# Side-chain replacements in a minibinder against MXAN_3551

The target was the UPF0102 protein MXAN_3551 from Myxococcus xanthus.

Target sequence: MRRAAPAERREYGNAGEEAAVRFLEAQGWRVRDRNWTCRFGELDVVAERDDLVCFVEVRMRSTATWGDPSHSVSFAKQRRVVKAALRYLFAHDLRGRMFRFDVISVVGRGERATVDHIPGAFDAGM

Starting binder sequence: SKEPFILVLLVAKYAPNEEIFEGFMEALDELDKITDEEEMKKVAKKTVKKLKKLYVEAEGEKPEAMKAFEDALKEIEQ

Computed backbone of the complex, before any changes:
């Protein structure tokens, strides 16, 4: 069985997301939602700062791996995130707000996790 | 491809109700399948014109929206 029991993996995944949220809040973002789901896909974190709504994909890695293409968000995943974000904007009456798609990579666990924030990691049309 | 991005922005701001919004989400899926640049432009223009027509039927010819639709069509032509 054995990297981790399912409950431990969920706690590790939650801890990574918590690191991303703490980072965003420390940078002045207000977190609107987490793990928001619709028929088009899922949004890990939705945050806002000033007039900008940011859809943040959180990726967790056990070690830093430089230059590995597997760390990019695939085109198919990007498309699902974009469609989910449009649904979010429509459902929450956020027409006219600026929006952006970011990636946060979290390496390691707990208080010692490092956070790499990639603003504008992908576009709505790409 | 700039054309899906242009459509995303227009739908986010100008889709007048949920039924029309959902229809244009399908249109985005169809644009995603197009690899030929000239076919992409043709379909994107048709899609923007359809959204404009539906917007006008619901909201009238508001100047800001009309300019946004016309600017989008010009950008697709380039």
């Amino acid at each position: 069985m054995r990297r981790a029991a399912p409950a431990e993996r969920r706690e590790y995944g939650n801890a990574g997301e918590e690191a991303a949220v703490r980072f965003l809040e420390a940078q002045g973002w207000r977190v609107r939602d987490r793990n928001w789901t619709c028929r088009f896909g899922e949004l890990d974190v939705v945050a806002e700062r000033d007039d900008l709504v940011c859809f943040v994909e959180v990726r967790m890695r056990s070690t830093a791996t430089w230059g590995d293409p597997s760390h990019s968000v695939s085109f198919a995943k990007q498309r699902r995130v974009v469609k989910a974000a449009l649904r979010y904007l429509f459902a929450h009456d956020l027409r006219g707000r600026m929006f952006r798609f970011d990636v946060i990579s979290v390496v390691g666990r707990g208080e010692r996790a490092t956070v790499d924030h990639i603003p504008g990691a992908f576009d709505a049309g790409m | 491809s700039k054309e899906p991005f242009i459509l995303v922005l227009l739908v986010a701001k100008y889709a007048p109700n949920e039924e029309i919004f959902e229809g244009f989400m399908e249109a985005l899926d169809e644009l995603d399948k197009i690899t030929d640049e000239e076919e992409m432009k043709k379909v994107a223009k048709k899609t923007v014109k359809k959204l404009k027509k539906l917007y006008v039927e619901a909201e009238g010819e508001k100047p800001e929206a009309m300019k946004a639709f016309e600017d989008a069509l010009k950008e697709i032509e380039q």

All structures and binding outcomes described here were computational predictions, and none was measured.

## Helix 2 and the neighbouring face of helix 1

The first mutant combined Glu22→Gln and Asp29→Asn in the binder, and it scored below the starting design. Glu22 had formed salt bridges with target Arg39 and Arg87, and Asp29 with target Lys83. The amides kept roughly the same shape without the charge, and the complex could no longer be modelled reliably. Charge pairing probably mattered, though either replacement could have been responsible.

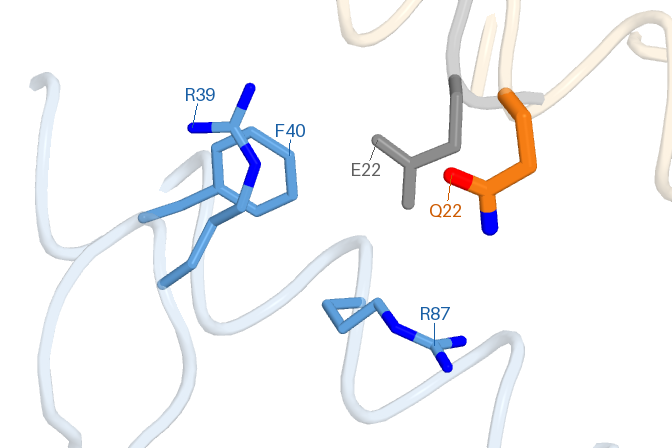
Binder Glu22→Gln near target Arg39, Phe40 and Arg87, with the old side chain in gray, the new one in orange and target residues in blue. In every panel, a dashed line is a polar contact in that particular model; the text counts only contacts that most of the models share.

Ser1→Leu with Glu18→Trp also underperformed the start in silico. Ser1 had only grazed target Gly125, whereas Glu18 had rested against target Phe90 and paired with Arg87. Losing that pairing was a plausible cause, but there was no dependable structure to check.

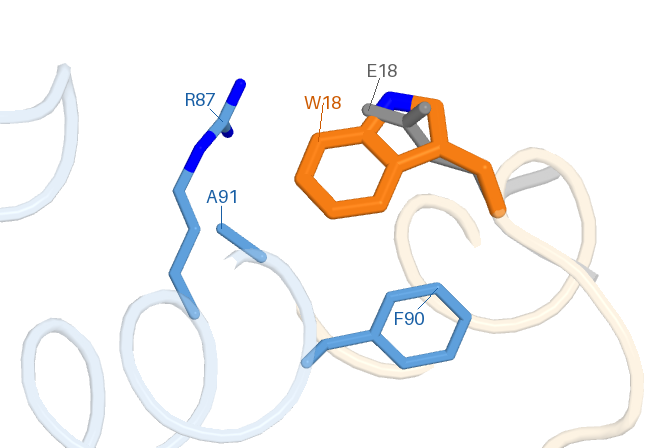
Binder Glu18→Trp beside target Arg87, Phe90 and Ala91.

Val8→Trp, in helix 1, was predicted to be neutral. Valine had touched target Val82, Leu86 and Ala124; the indole kept the first two and reached Arg79 and Lys83. Binder Ala12 gained contact with target Leu86, while binder Met25 lost it and binder Leu9 left target Phe99. The gains and losses apparently cancelled, and valine stayed.

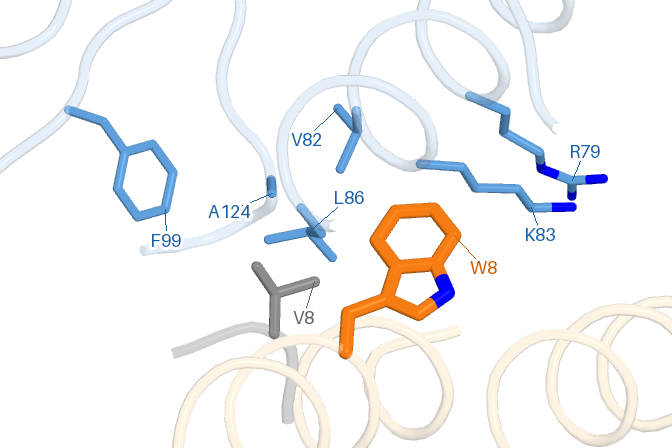
Binder Val8→Trp among target Arg79, Val82, Lys83, Leu86, Phe99 and Ala124.

Leu28→Arg, in helix 2, gave a far poorer predicted binder than the start. Leucine had only brushed target Leu86, yet the mutant had no convincing bound arrangement. A positive charge may have suited this greasy, basic surface badly, or leucine may have supported the binder's own fold.

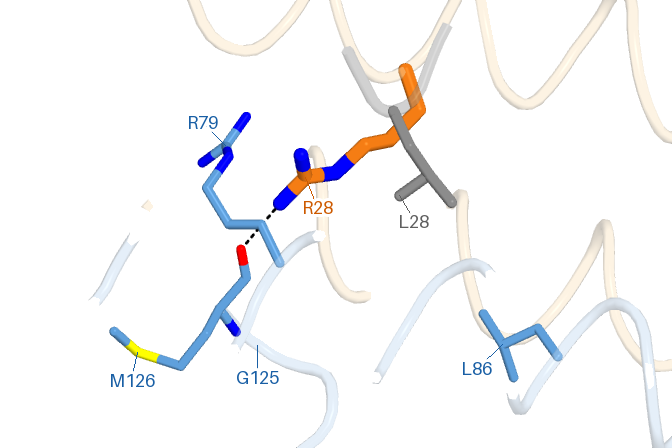
Binder Leu28→Arg with target Arg79, Leu86, Gly125 and Met126.

The mutant carrying Leu9→Phe and Met25→Asp scored below the start. Position 9 stayed against target Phe99. Methionine had covered target Phe40, Lys83 and Leu86, but the short, charged aspartate reached only Phe40. Binder Phe5 gained target Val82 and Phe122, while binder Val8 lost target Ala124. Reduced nonpolar coverage at position 25 was a likely cost, although it was not isolated.

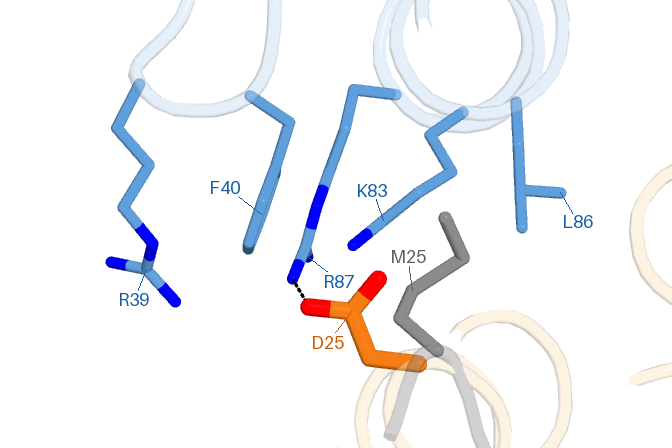
Binder Met25→Asp facing target Phe40, Lys83 and Leu86.

Together, Met25→Tyr and Leu28→Phe were predicted to be deleterious. Tyrosine kept target Phe40 and Lys83 and added hydrogen bonding to the target backbone, but gave up Leu86, which binder Phe28 now touched. Binder Val8 again lost target Ala124. Two rigid rings may have fitted less well than the aliphatic chains they replaced.

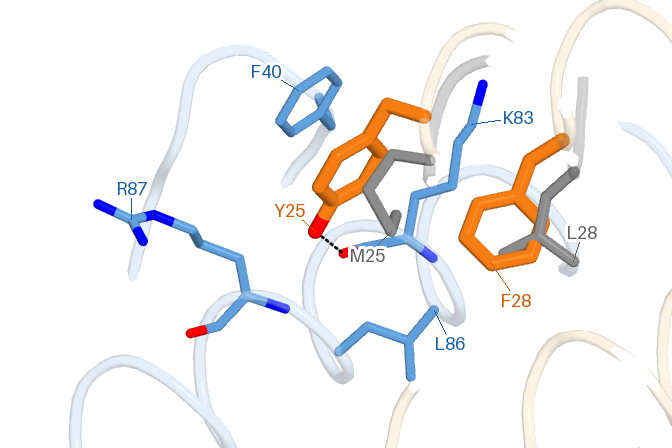
Binder Met25→Tyr and Leu28→Phe near target Phe40, Lys83, Leu86 and Arg87.

## Along helix 1 and across to the target's basic patch

Pro4→Asn scored about level with the start and was not kept. Proline had made no consistent target contact, and asparagine only skimmed target Ala124 and Gly125. A backbone hydrogen bond appeared between binder Ser1 and target Gly125, with no evident benefit.

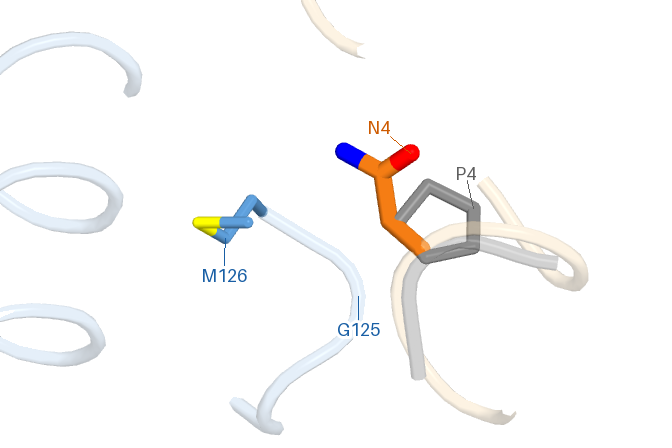
Binder Pro4→Asn next to target Gly125 and Met126.

Ala12→Leu was likewise neutral in silico. Alanine had sat at the fringe of target Leu86 and Arg95. Leucine lay against both, reached target Leu89 and Phe99, and made a backbone hydrogen bond to Arg95. Binder Val8 lost target Ala124, however, so filling one space may have loosened the fit nearby. Alanine was retained.

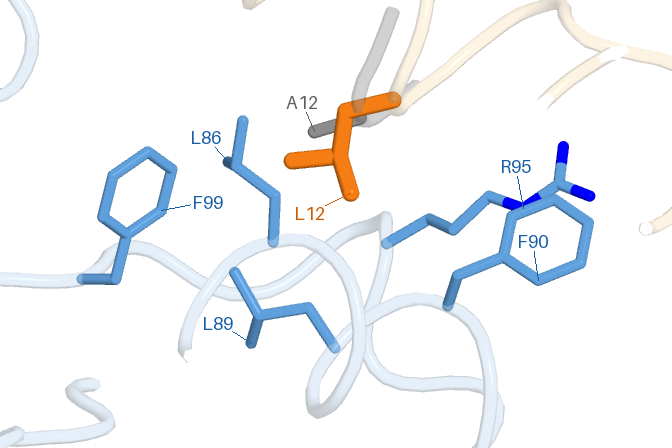
Binder Ala12→Leu among target Leu86, Leu89, Arg95 and Phe99.

Asp29→His, on helix 2, produced a poorer predicted binder. Histidine touched target Phe40, but the salt bridge to target Lys83 became an ordinary hydrogen bond. Since histidine is mostly uncharged at neutral pH, this suggested that the negative charge itself was useful, consistent with the earlier mutant containing Asn29.

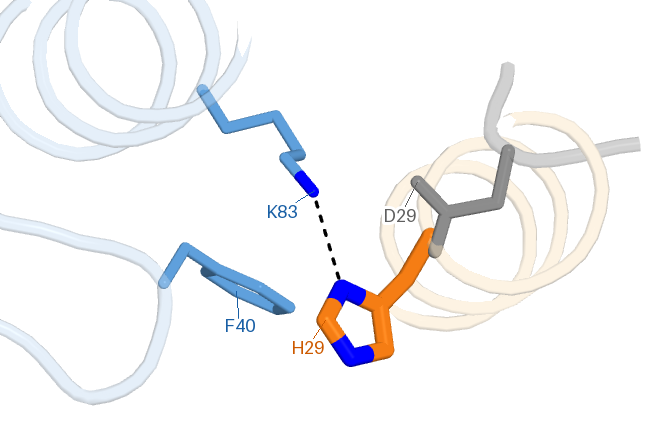
Binder Asp29→His beside target Phe40 and Lys83.

Combining Val8→Lys with Glu22→Trp was predicted to be strongly deleterious, and the start remained the best design so far. No reliable complex emerged. Lysine put a charge where valine had met the nonpolar target residues Val82, Leu86 and Ala124, while tryptophan removed the partner of target Arg39 and Arg87. Either could have done the damage.

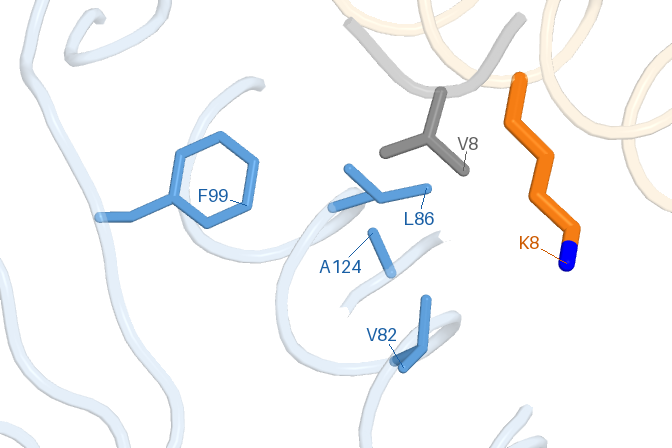
Binder Val8→Lys with target Val82, Leu86, Phe99 and Ala124.

## The target's C-terminal tail and Arg95 loop

Pro4→Arg scored far above the start and became the best design so far. Where proline had lacked a steady partner, arginine lay along target Gly125 and Met126 and hydrogen-bonded to the backbone of Ala124. It also came near the like charge of target Arg79, and binder Met25 lost target Lys83. The bond from binder Ser1 to target Gly125 reappeared, but the neutral Asn4 mutant had also made it and had also removed proline. Arginine's long reach to the tail was therefore the likelier explanation.

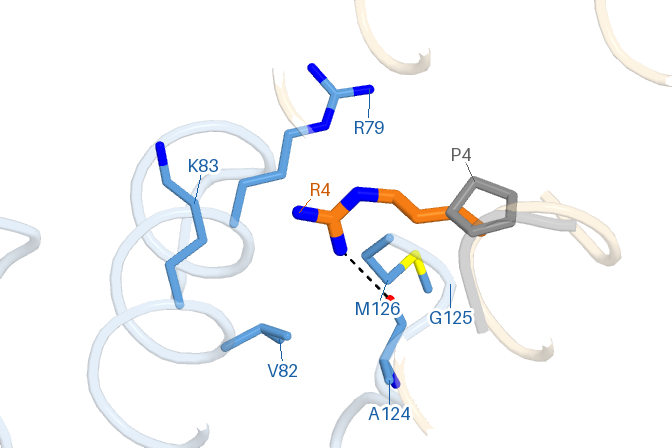
Binder Pro4→Arg near target Arg79, Ala124, Gly125 and Met126.

Adding Phe5→Arg and Asp32→Glu gave a better predicted binder, and both were carried forward. Position 5 kept target Ala124 but lost Asp123. The longer Glu32 formed a salt bridge with target Arg79, which Asp32 had merely touched in the Arg4 design. Binder Arg4 moved clear of that positive charge, at the price of its Ala124 bond and Met126 contact, and binder Met25 regained target Lys83. Better electrostatics around Arg79 may have helped, but neither replacement was tested alone.

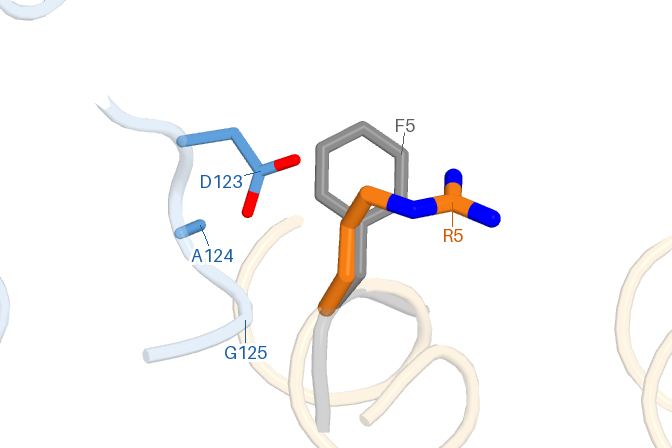
Binder Phe5→Arg beside target Asp123, Ala124 and Gly125.

Ala15→Arg, in the loop after helix 1, underperformed the best design so far in silico. Alanine's backbone had hydrogen-bonded to target Arg95. Arginine leaned on target Phe90 and Arg95 but lost that bond and brought two positive charges together, which probably outweighed the added packing.

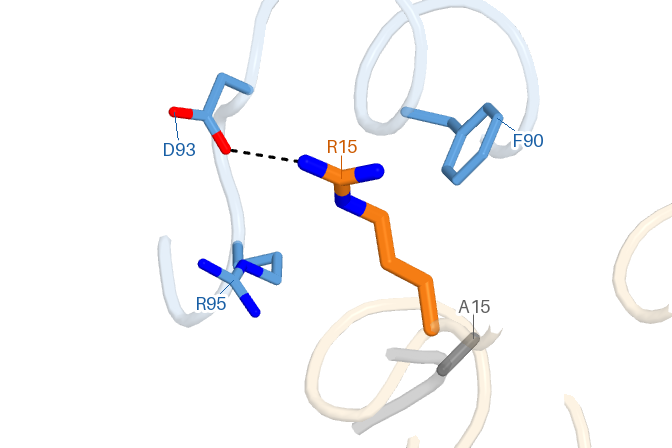
Binder Ala15→Arg near target Phe90, Asp93 and Arg95.

Val11→Ala with Lys52→Arg was predicted to be beneficial, and this mutant became the best design so far. Unlike valine, the smaller Ala11 settled against target Leu86. Binder Arg4 gained hydrogen bonds to the backbone of target Gly125 and Met126, and binder Ala12 made a backbone bond with target Gly96. The links from binder Ala15 to target Arg95 and from binder Glu22 to target Arg87 disappeared. Helix 1 may have seated more closely, though an indirect effect of position 52, on helix 3 and without lasting target contact, could not be excluded.

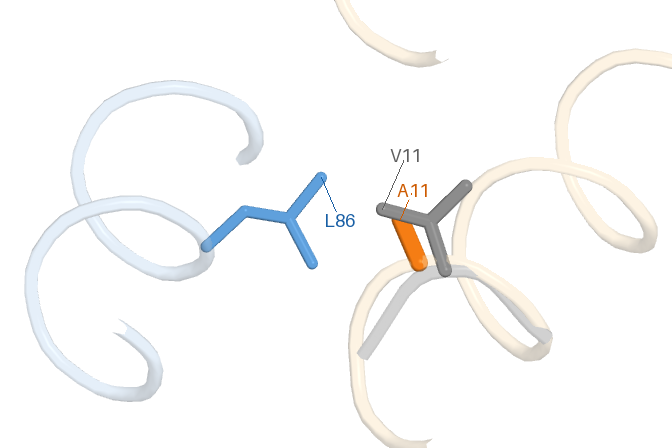
Binder Val11→Ala next to target Leu86.

## Helix 2 and the loop leading into it

Glu32→Ala scored about the same as the best design so far, so glutamate stayed. Alanine gave up salt bridges to target Arg79 and Lys83 and scarcely reached Arg79. The contacts did not explain why this cost so little, although exposed ion pairs often contribute only modestly because water competes for them.

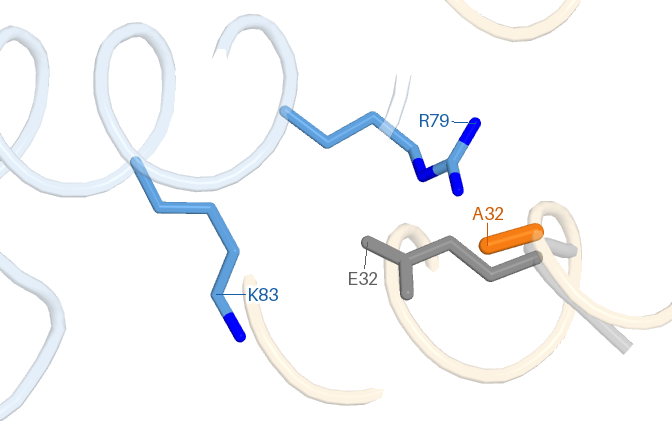
Binder Glu32→Ala with target Arg79 and Lys83.

A mutant with Glu18→Tyr and Glu22→Trp scored far below the best design so far. Tyrosine still met target Phe90 and tryptophan lay against target Arg39 and Phe40, but the respective salt bridges to Arg87 and Arg39 were gone. Binder Ala15 recovered its bond to target Arg95, while binder Arg4, Val8 and Ala11 each lost an interaction. Aromatic packing seemed a poor substitute for this pair of acids.

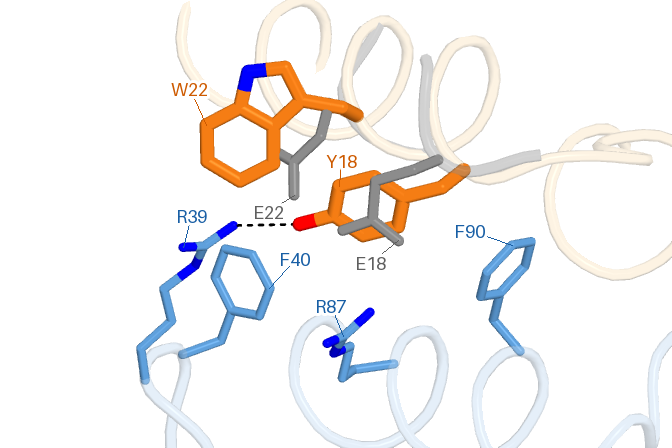
Binder Glu18→Tyr and Glu22→Trp facing target Arg39, Phe40, Arg87 and Phe90.

On its own, Phe21→Ile made a much poorer predicted binder. The phenyl ring had spanned target Phe40, Leu86, Arg87 and Phe90, whereas isoleucine reached only Phe90. New interactions from binder Ala15 and Glu22 did not compensate. Hydrophobicity alone was apparently insufficient without the ring's length and flat face.

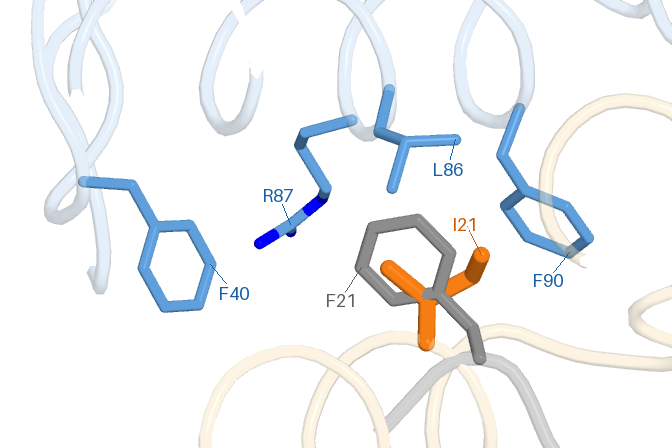
Binder Phe21→Ile among target Phe40, Leu86, Arg87 and Phe90.

Ala15→Trp plus Glu18→Tyr underperformed by a wide margin in silico. Tryptophan rested on target Phe90, which alanine had only grazed, but Tyr18 hardly met that ring and lacked the salt bridge to target Arg87. Binder Phe21 also lost Phe90, and binder Val8 lost target Phe99. The added bulk may have displaced more useful contacts.

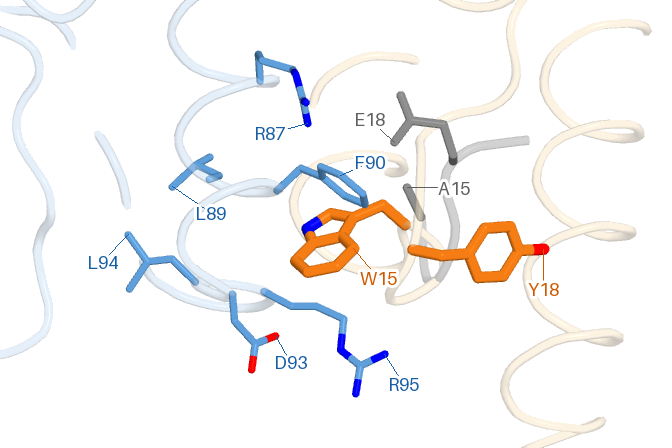
Binder Ala15→Trp and Glu18→Tyr near target Arg87, Phe90 and Arg95.

Pairing Asn17→Leu with Phe21→Asp was predicted to be strongly deleterious. Leu17 engaged target Phe90 more fully than asparagine had, and binder Ala15 and Ile20 joined it there. Asp21 traded all of the ring's packing for a salt bridge to target Arg87, and helix 1 lost interactions at positions 4, 8 and 11. Given the isoleucine result, removing Phe21 was probably the main cost.

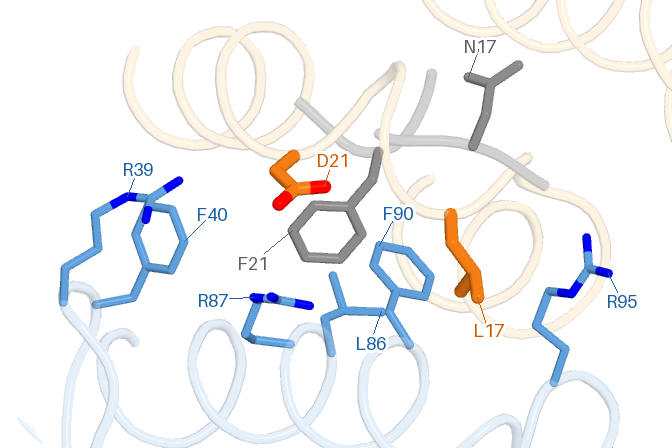
Binder Asn17→Leu and Phe21→Asp with target Phe40, Leu86, Arg87 and Phe90.

## The interface as a whole

The best design overall carried Pro4→Arg, Phe5→Arg, Val11→Ala, Asp32→Glu and Lys52→Arg. It was a far better predicted binder than the start, with a confidently modelled interface.

Final binder sequence: SKERRILVLLAAKYAPNEEIFEGFMEALDELEKITDEEEMKKVAKKTVKKLRKLYVEAEGEKPEAMKAFEDALKEIEQ

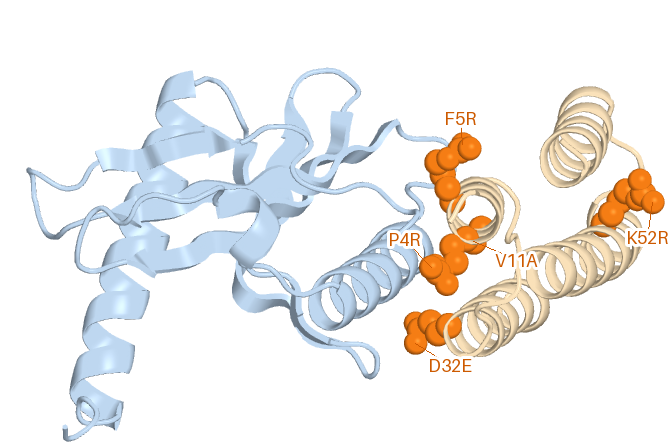
The whole final complex, with the target in pale blue, the binder in pale orange and the side chains that differ from the start as orange spheres.

The predictions favored a nonpolar centre around target Leu86, with an aromatic ring at binder position 21 and hydrophobic residues at 8, 9, 25 and 28. They also favored a long arginine at position 4 to reach the target's tail and, less certainly, a small residue at 11. Along helix 2, they preferred acids at 18, 22 and 29, facing target Arg87, Arg39 and Lys83, though only position 29 was tested alone. The acid at 32 appeared dispensable.

They argued against giving up binder Phe21, placing arginine at 15 or 28, and exchanging the three preferred acids for amides or aromatic rings. Extra bulk at 8 or 12 brought no predicted gain, even where it touched more of the target.